# Reading a nanobody interface, substitution by substitution

The starting design is a 115-residue nanobody (VHH) set against a largely helical face of its target, a winged helix-turn-helix transcriptional regulator from Lutibacter sp. Every structure here is a computed model, and every gain, loss or tie in binding comes from calculation rather than experiment.

Target sequence: MNLIGTKWKPLILFHLLDGALRSGILQKKIPEISNKMFTQTVRELEKDGLITRKVFPVVPPKVEYKLSDRGQSLEGILRSLDKWGSEDSNNQ

Starting nanobody: EVQLVESGGGLVQAGESLRLSCAASGSIDIIFYVGWYRQPPGKQREGVAAIILGGKIKYAESVKGRFAISKANAKNTVYLQMNSLRPEDTAVYYCKVITLYGSYWGQGTQVTVSS

Predicted starting complex, target first:
């Protein structure tokens, strides 16, 4: 059950906080997401200016995503969400 | 900008139930967090329930099993169902939303539970 808005965008952004990830590795961090929904979400985040996409000239092609400067500026917000659970001592 | 309107508070007897609503409006782009907090009389504001990254739901230990957070997708509304209310649940309840534009709080709704 999703809340107001999409749950996938913040989750993808969160997993990119520590650096660029290969497309397949990023998707594996969110096992519930379908291929179609993953592709749609990263395209929307790129359009939002929050991530950038890099295609490496190898065979087969390798795709990486990383946070843009604007996406990286969300680090404080994204990391504080875990802190809520920890500070309340009743998270799970 | 986002505006939050809480409703559903009131005076009830111990053991009864209330459902709080938080309706969100305005320019909503990406929601990182939706949660309920409460401030009991003379105490610090404390977290009650939240939906966090990946749709994971968190509850304060004091309300587990009694309170349930949920949402209505089509209405941009989040709910807090409060069952088996106790006098110590008396507080002003606030909803909080975190978006790209920042953190937003409602004005709060009073819940008073008498013995």
């Amino acid at each position: 059950m999703n809340l107001i808005g999409t749950k996938w965008k913040p989750l993808i952004l969160f997993h990119l906080l520590d650096g660029a990830l290969r497309s397949g590795i990023l998707q594996k961090k969110i096992p519930e997401i379908s291929n179609k929904m993953f592709t749609q979400t990263v395209r929307e985040l790129e359009k939002d200016g929050l991530i950038t996409r890099k295609v490496f000239p190898v065979v087969p092609p390798k795709v990486e995503y990383k946070l843009s400067d604007r996406g990286q500026s969300l680090e404080g917000i994204l990391r504080s969400l875990d802190k809520w659970g920890s500070e309340d001592s009743n998270n799970q | 900008e986002v505006q939050l309107v809480e409703s559903g508070g009131g005076l009830v007897q111990a053991g009864e139930s209330l459902r709080l609503s938080c309706a969100a409006s305005g320019s909503i782009d990406i929601i990182f967090y939706v949660g309920w907090y409460r401030q009991p009389p003379g105490k610090q504001r404390e977290g009650v329930a939240a939906i966090i990254l990946g749709g994971k739901i968190k509850y304060a230990e004091s309300v587990k099993g009694r309170f349930a957070i949920s949402k209505a997708n089509a209405k941009n509304t989040v709910y807090l169902q409060m069952n088996s209310l106790r006098p110590e649940d008396t507080a002003v309840y606030y909803c909080k939303v975190i978006t790209l534009y920042g953190s937003y709080w409602g004005q709060g709704t009073q819940v008073t539970v008498s013995s």

Numbering runs sequentially along each chain, without an antibody scheme. In the nanobody's first binding loop, CDR1, Ile30 rests against target Lys9 and Pro10, while Phe32 lies among target Pro10, Leu74, Ile77, Leu78 and Leu81. Binder Tyr33 meets target Leu81 and hydrogen-bonds to Trp84. From CDR2, Leu53 covers target Pro10, Phe14 and Leu81, and Ala50 and Lys58 lean on target Trp84. Leu100 of CDR3 reaches target Leu74, and framework Lys71 touches target Leu3.

Each step alters the nanobody and is compared with the incumbent, the best design up to that point.

## CDR1 and CDR2 against the helical face

What does p.Leu53Val do in CDR2? It is predicted to weaken binding. The leucine spans target Pro10, Phe14 and Leu81, whereas the valine variant cannot be placed reliably on the target. Valine is also hydrophobic, but it is a carbon shorter and may not reach across this patch.

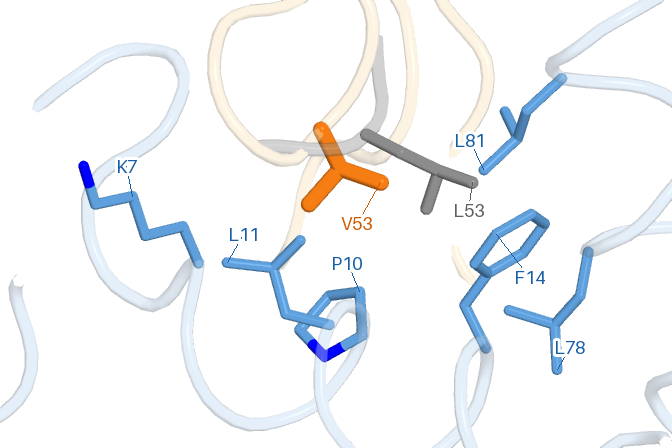
The p.Leu53Val site near target Pro10, Phe14 and Leu81, with the old side chain in gray, the new one in orange and target residues in blue. Here and below, any dashes link polar atoms that lie close in one sampled model; the text goes by what most predictions agree on, which may be fewer bonds.

How does the neighboring substitution p.Gly54Gln fare? It ranks lower. The glycine only grazes target Lys7 and Leu11, and with glutamine the model settles on no dependable arrangement. Glycine takes little room and allows backbone angles that other residues resist, and either property could matter here.

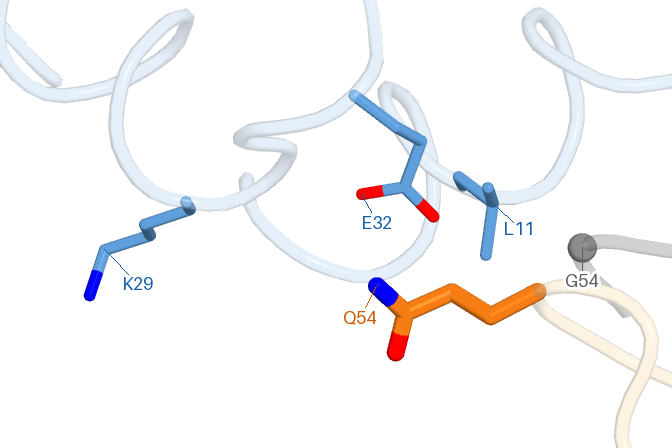
Close-up of p.Gly54Gln with target Leu11, Lys29 and Glu32.

What happens when p.Ile30Leu in CDR1 is paired with p.Ile57Thr in CDR2? The calculation disfavors the pair. Ile30 sits against target Lys9 and Pro10, Ile57 has no lasting contact with the target, and the variant's placement is uncertain. Moving a branch at position 30 could spoil a fit, or a polar residue at 57 could unsettle the loop, but the two effects cannot be separated.

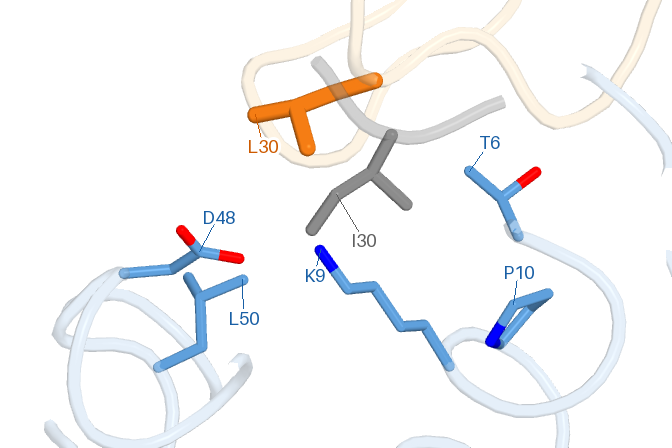
The p.Ile30Leu site with target Thr6, Lys9 and Pro10.

And p.Ile31Val, a small trim in CDR1? This is predicted to strengthen binding, and the variant becomes the incumbent. Isoleucine merely brushes target Thr6 and Pro10, while valine nestles against target Leu3. Binder Lys71 also gains contact with target Ile4. Removing one carbon may let the nanobody sit closer to the target's N-terminal stretch.

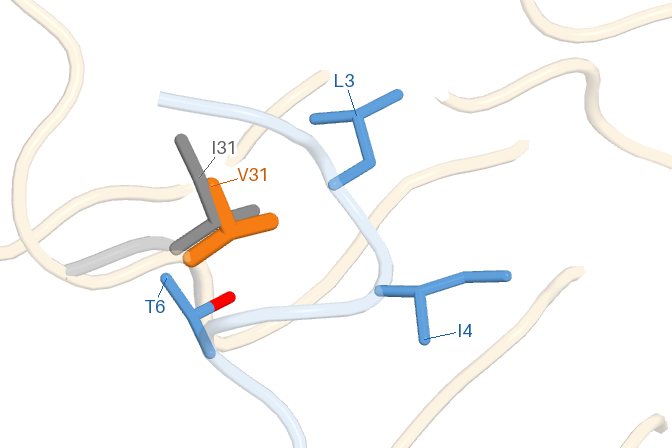
Close-up of p.Ile31Val beside target Leu3, Ile4 and Thr6.

What comes of p.Phe32Met, next along the loop? Binding is predicted to diminish. In the incumbent, the phenylalanine fills a hydrophobic pocket formed by target Pro10, Leu13, Leu74, Ile77, Leu78 and Leu81. With methionine, no trustworthy complex emerges. A flexible chain, though nonpolar, probably fills this space less well than a flat, rigid ring.

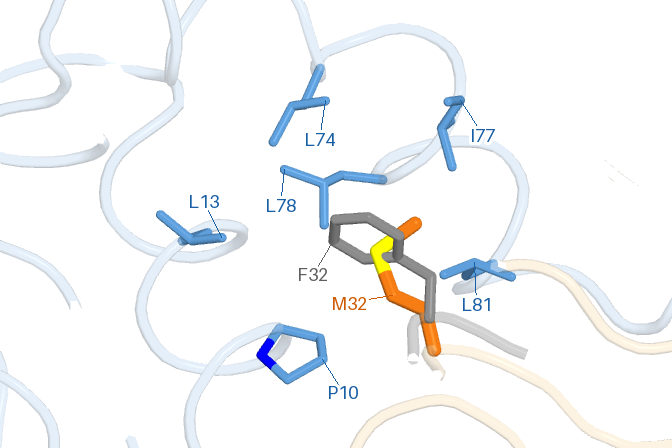
The p.Phe32Met site among target Pro10, Leu13, Leu74, Ile77, Leu78 and Leu81.

How do p.Tyr33Trp in CDR1 and p.Ala50Phe in CDR2 work together? They rank far lower. Tyr33 lies against target Leu81 and Ala50 against target Trp84, and the doubly enlarged variant has no well-defined position. Crowding is a plausible cause, since both substitutions add bulk where the proteins already meet, but neither can be singled out.

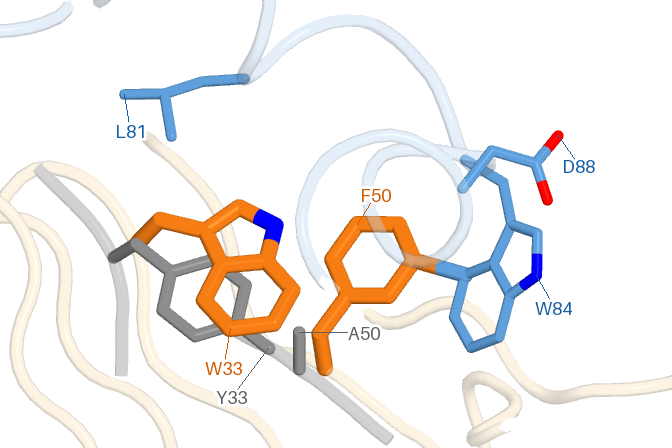
Close-up of p.Tyr33Trp and p.Ala50Phe with target Leu81, Trp84 and Asp88.

What about p.Gly54Lys with p.Tyr59Phe, both in CDR2? The combination is computed to be unfavorable. Gly54 skims target Lys7 and Leu11, Tyr59 skims target Trp84, and the variant's docking is unresolved. A lysine could be repelled by target Lys7, although the earlier result with uncharged glutamine suggests that giving up glycine is costly in itself. The lost hydroxyl at position 59 may also contribute.

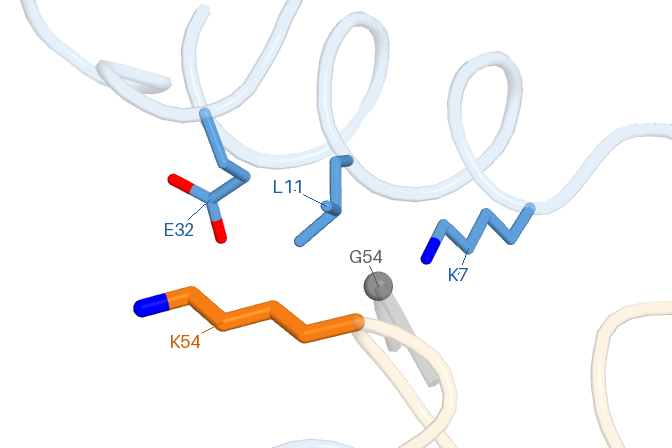
The p.Gly54Lys site with target Lys7, Leu11 and Glu32.

Back at position 53, what is the effect of p.Leu53Glu? It is predicted to weaken binding greatly. Leucine's contacts with target Pro10, Phe14 and Leu81 give way to a model too uncertain to read. Burying a carboxylate against nonpolar residues means stripping away its water with little in return, which may explain why glutamate fares even worse than valine.

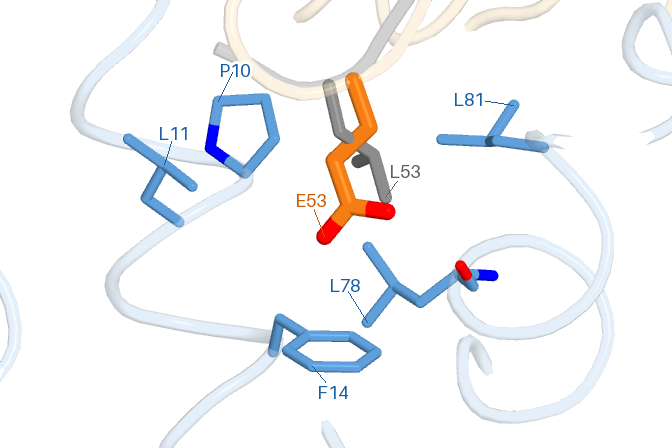
Close-up of p.Leu53Glu with target Pro10, Leu11, Phe14, Leu78 and Leu81.

## CDR3 and CDR1, around the hydrophobic pocket

What does p.Tyr101Ser do in CDR3? It is predicted to boost binding, so it joins Val31 in the incumbent. Neither tyrosine nor serine keeps up any contact with the target, and the interface therefore offers no direct explanation. An effect on the loop's own shape is possible.

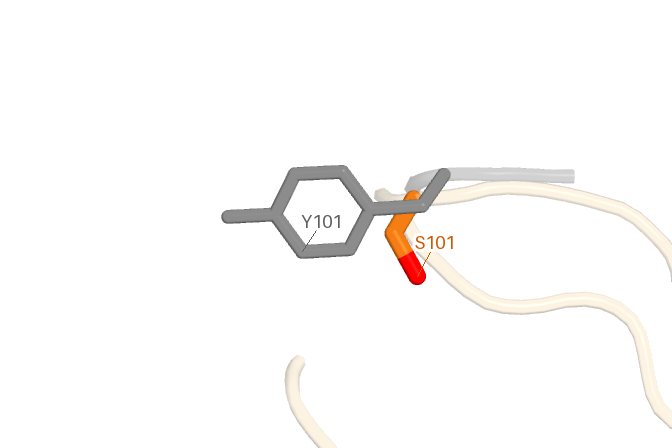
Close-up of p.Tyr101Ser, with no target residue near enough to be drawn.

How does p.Ser27Gly, early in CDR1, compare? It ranks about level with the incumbent and is not kept. Position 27 makes no persistent contact with the target in either form, and the extra backbone freedom of glycine seems to matter little.

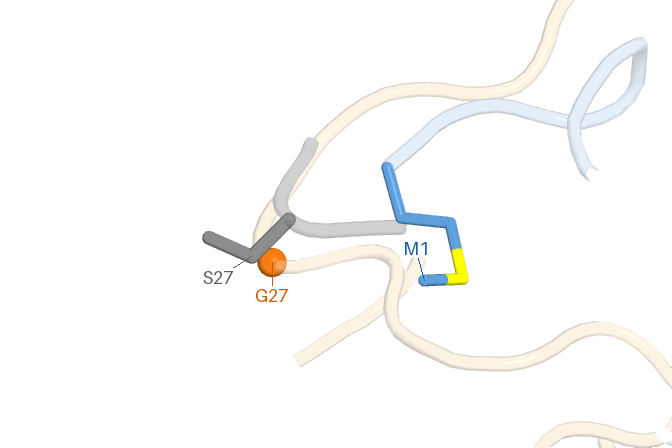
The p.Ser27Gly site with target Met1.

And if p.Ser27Gly comes with p.Phe32Trp? The calculation strongly disfavors this design. Position 27 still stays clear of the target. Tryptophan retains the phenylalanine's contacts with target Pro10, Leu74, Ile77 and Leu78 and also reaches Leu13 and Leu81, but the nanobody shifts. Binder Leu53 gains target Leu11, and binder Lys71 gains target Leu3. Meanwhile, binder Ile30 leaves target Pro10, Ala24 leaves target Leu3, and Asn76 loses its hydrogen bond to that leucine's backbone.

Because p.Ser27Gly alone was neutral, the tryptophan is the likely cause. Its larger ring appears to fit only by displacing the rest of the interface, so touching more of a pocket need not mean suiting it better.

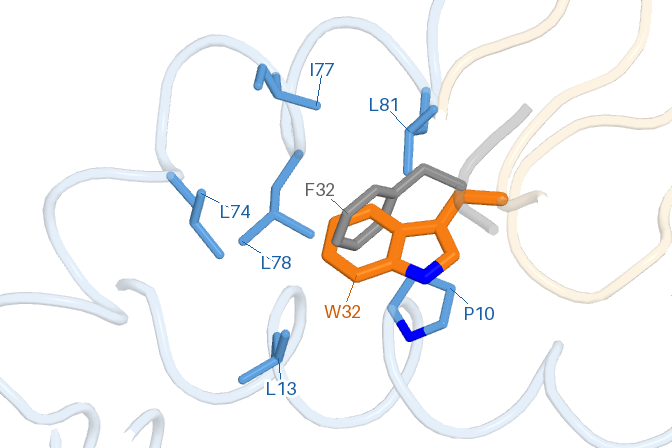
Close-up of p.Phe32Trp among target Pro10, Leu13, Leu74, Ile77, Leu78 and Leu81.

What follows from p.Leu100Tyr in CDR3? It is computed to be unfavorable. Both side chains lie against target Leu50, Arg70 and Leu74, and tyrosine adds a hydrogen bond to Arg70. The contacts alone do not account for the loss. Perhaps the ring is awkward to accommodate, and an exposed hydrogen bond, competing with water, repays little.

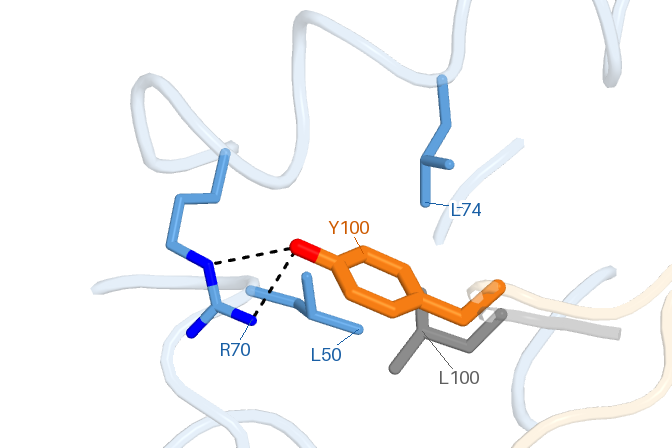
The p.Leu100Tyr site with target Leu50, Arg70 and Leu74.

What results from swapping isomers, with p.Ile28Leu in CDR1 and p.Leu100Ile in CDR3? Predicted binding is essentially unchanged, and the incumbent stays. Position 28 keeps target Met1 and Leu3, while position 100 keeps target Leu50 and Leu74 but lets go of Arg70. Elsewhere, binder Asn73 gains target Asn2, Ala24 loses target Leu3, and Leu53 loses target Pro10. Both sites may tolerate either branching pattern, though opposing effects could also cancel.

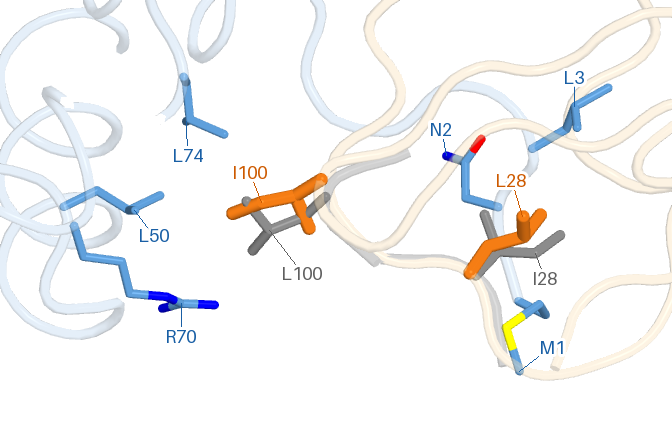
Close-up of p.Leu100Ile and p.Ile28Leu with target Met1, Leu3, Leu50, Arg70 and Leu74.

## CDR2 and its neighbors, from Phe14 to Trp84

How does p.Leu53Ile fare in CDR2? The calculation finds little to choose between the two, so leucine remains. The incumbent's leucine touches target Pro10, Phe14, Leu81 and Asp82, and isoleucine adds Leu11 and Leu78 to these. Isoleucine branches at the same carbon as valine, so valine's trouble was probably its size rather than its branching.

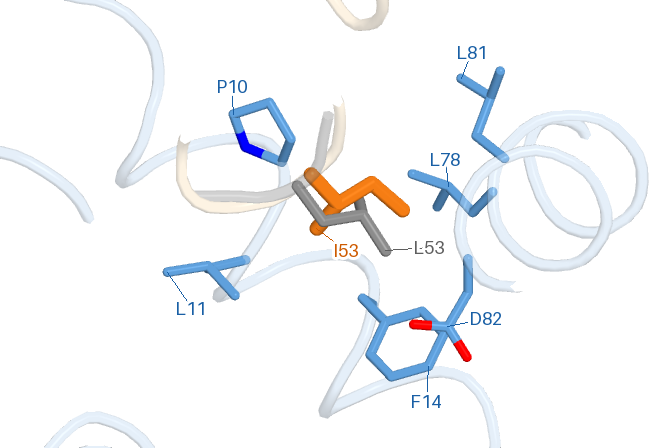
The p.Leu53Ile site with target Pro10, Leu11, Phe14, Leu78, Leu81 and Asp82.

What happens with p.Leu53Tyr in CDR2 alongside p.Leu100Gln in CDR3? Together they are predicted to strengthen binding greatly, and both enter the incumbent. Tyr53 keeps target Pro10, Phe14 and Leu81, gives up Asp82, adds Leu11 and Leu78, and hydrogen-bonds to the backbone of Leu78. Gln100 retains target Leu74 but releases Leu50 and Arg70. Binder Lys56 and Lys58 now press against target Gly85, with Lys56 also hydrogen-bonding to its backbone, while binder Ala24 loses target Leu3.

Tyrosine plausibly suits this patch because its ring covers nonpolar surface while its hydroxyl finds a partner. Glutamine may suit a partly exposed edge. Neither substitution is tested alone, so the gain belongs to the pair.

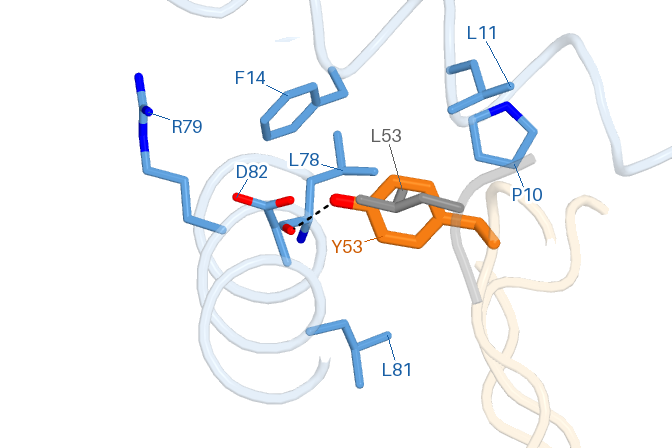
Close-up of p.Leu53Tyr with target Pro10, Leu11, Phe14, Leu78 and Leu81.

What is the effect of p.Asp29Ser in CDR1 with p.Lys58Leu in CDR2? The pair is predicted to diminish binding sharply. Asp29 has only glancing contact with target Met1 and Thr6. Lys58 lies along target Trp84 and Gly85 and hydrogen-bonds to the backbones of Trp84 and Glu87. The variant yields no convincing binding mode. A leucine side chain cannot make those bonds, which is a reasonable suspicion, but the change at 29 could matter too.

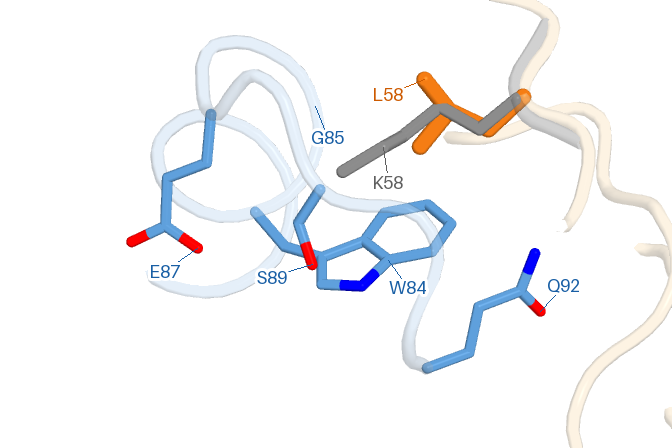
The p.Lys58Leu variant laid onto the earlier design's pose, with target Trp84, Gly85 and Glu87.

And how do p.Phe32Leu in CDR1 and p.Lys58Phe in CDR2 fare together? They rank much lower. Phe32 occupies the pocket of target Pro10, Leu74, Ile77 and Leu78, and Lys58 holds the backbone at target Trp84 and Glu87. With both replaced, the model cannot locate the nanobody with any assurance. Leucine may underfill the pocket, and phenylalanine lacks lysine's hydrogen-bonding tip. Either or both could be responsible.

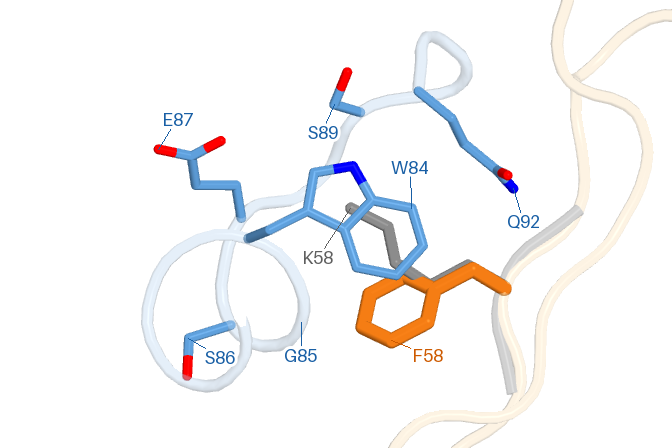
The p.Lys58Phe variant superimposed on the earlier design's pose, with target Trp84, Gly85, Glu87 and Ser89.

## The interface as a whole

The best design overall carries p.Ile31Val, p.Leu53Tyr, p.Leu100Gln and p.Tyr101Ser. It ranks far higher than the start, and its interface is modelled with confidence, though whether it really binds is unknown.

Final nanobody: EVQLVESGGGLVQAGESLRLSCAASGSIDIVFYVGWYRQPPGKQREGVAAIIYGGKIKYAESVKGRFAISKANAKNTVYLQMNSLRPEDTAVYYCKVITQSGSYWGQGTQVTVSS

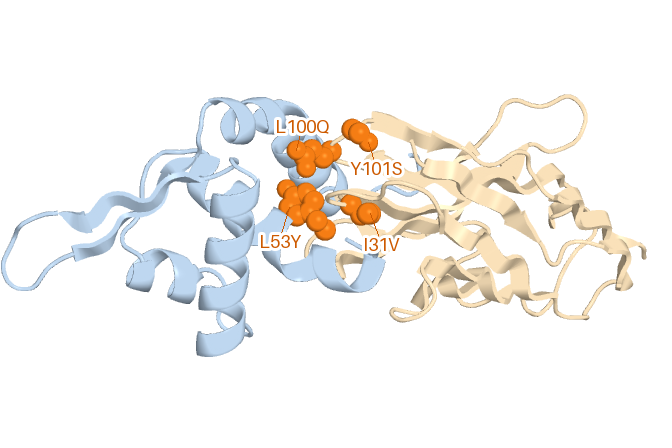
The whole final complex, with the target in pale blue, the binder in pale orange and the side chains that differ from the start as orange spheres.

The predictions favor a hydrophobic center with closely matched shapes. Binder position 32 does best as phenylalanine, among target Pro10, Leu74, Ile77 and Leu78. Position 53 needs enough nonpolar bulk to span target Pro10, Phe14 and Leu81. Leucine and isoleucine serve about equally, and the top design uses a tyrosine that also bonds to the target backbone, paired with glutamine at 100 beside target Leu74.

Around this center, the calculations favor valine at 31 against target Leu3 and Thr6, glycine at 54 and, for reasons the contacts do not reveal, serine at 101. The best model also keeps binder Ile30 on target Lys9 and Pro10, and binder Tyr33, Ala50 and Ile52 around target Leu81 and Trp84. Polar anchors line the edges, with binder Lys56 and Lys58 bonding to the target backbone between Trp84 and Glu87, and framework Asn76 to the backbone of target Leu3.

The predictions argue against valine or glutamate at 53, methionine or tryptophan at 32, a long side chain at 54 and tyrosine at 100. On the less direct evidence of paired substitutions, they also discourage enlarging 33 and 50 together or trading Lys58 for a hydrophobic residue.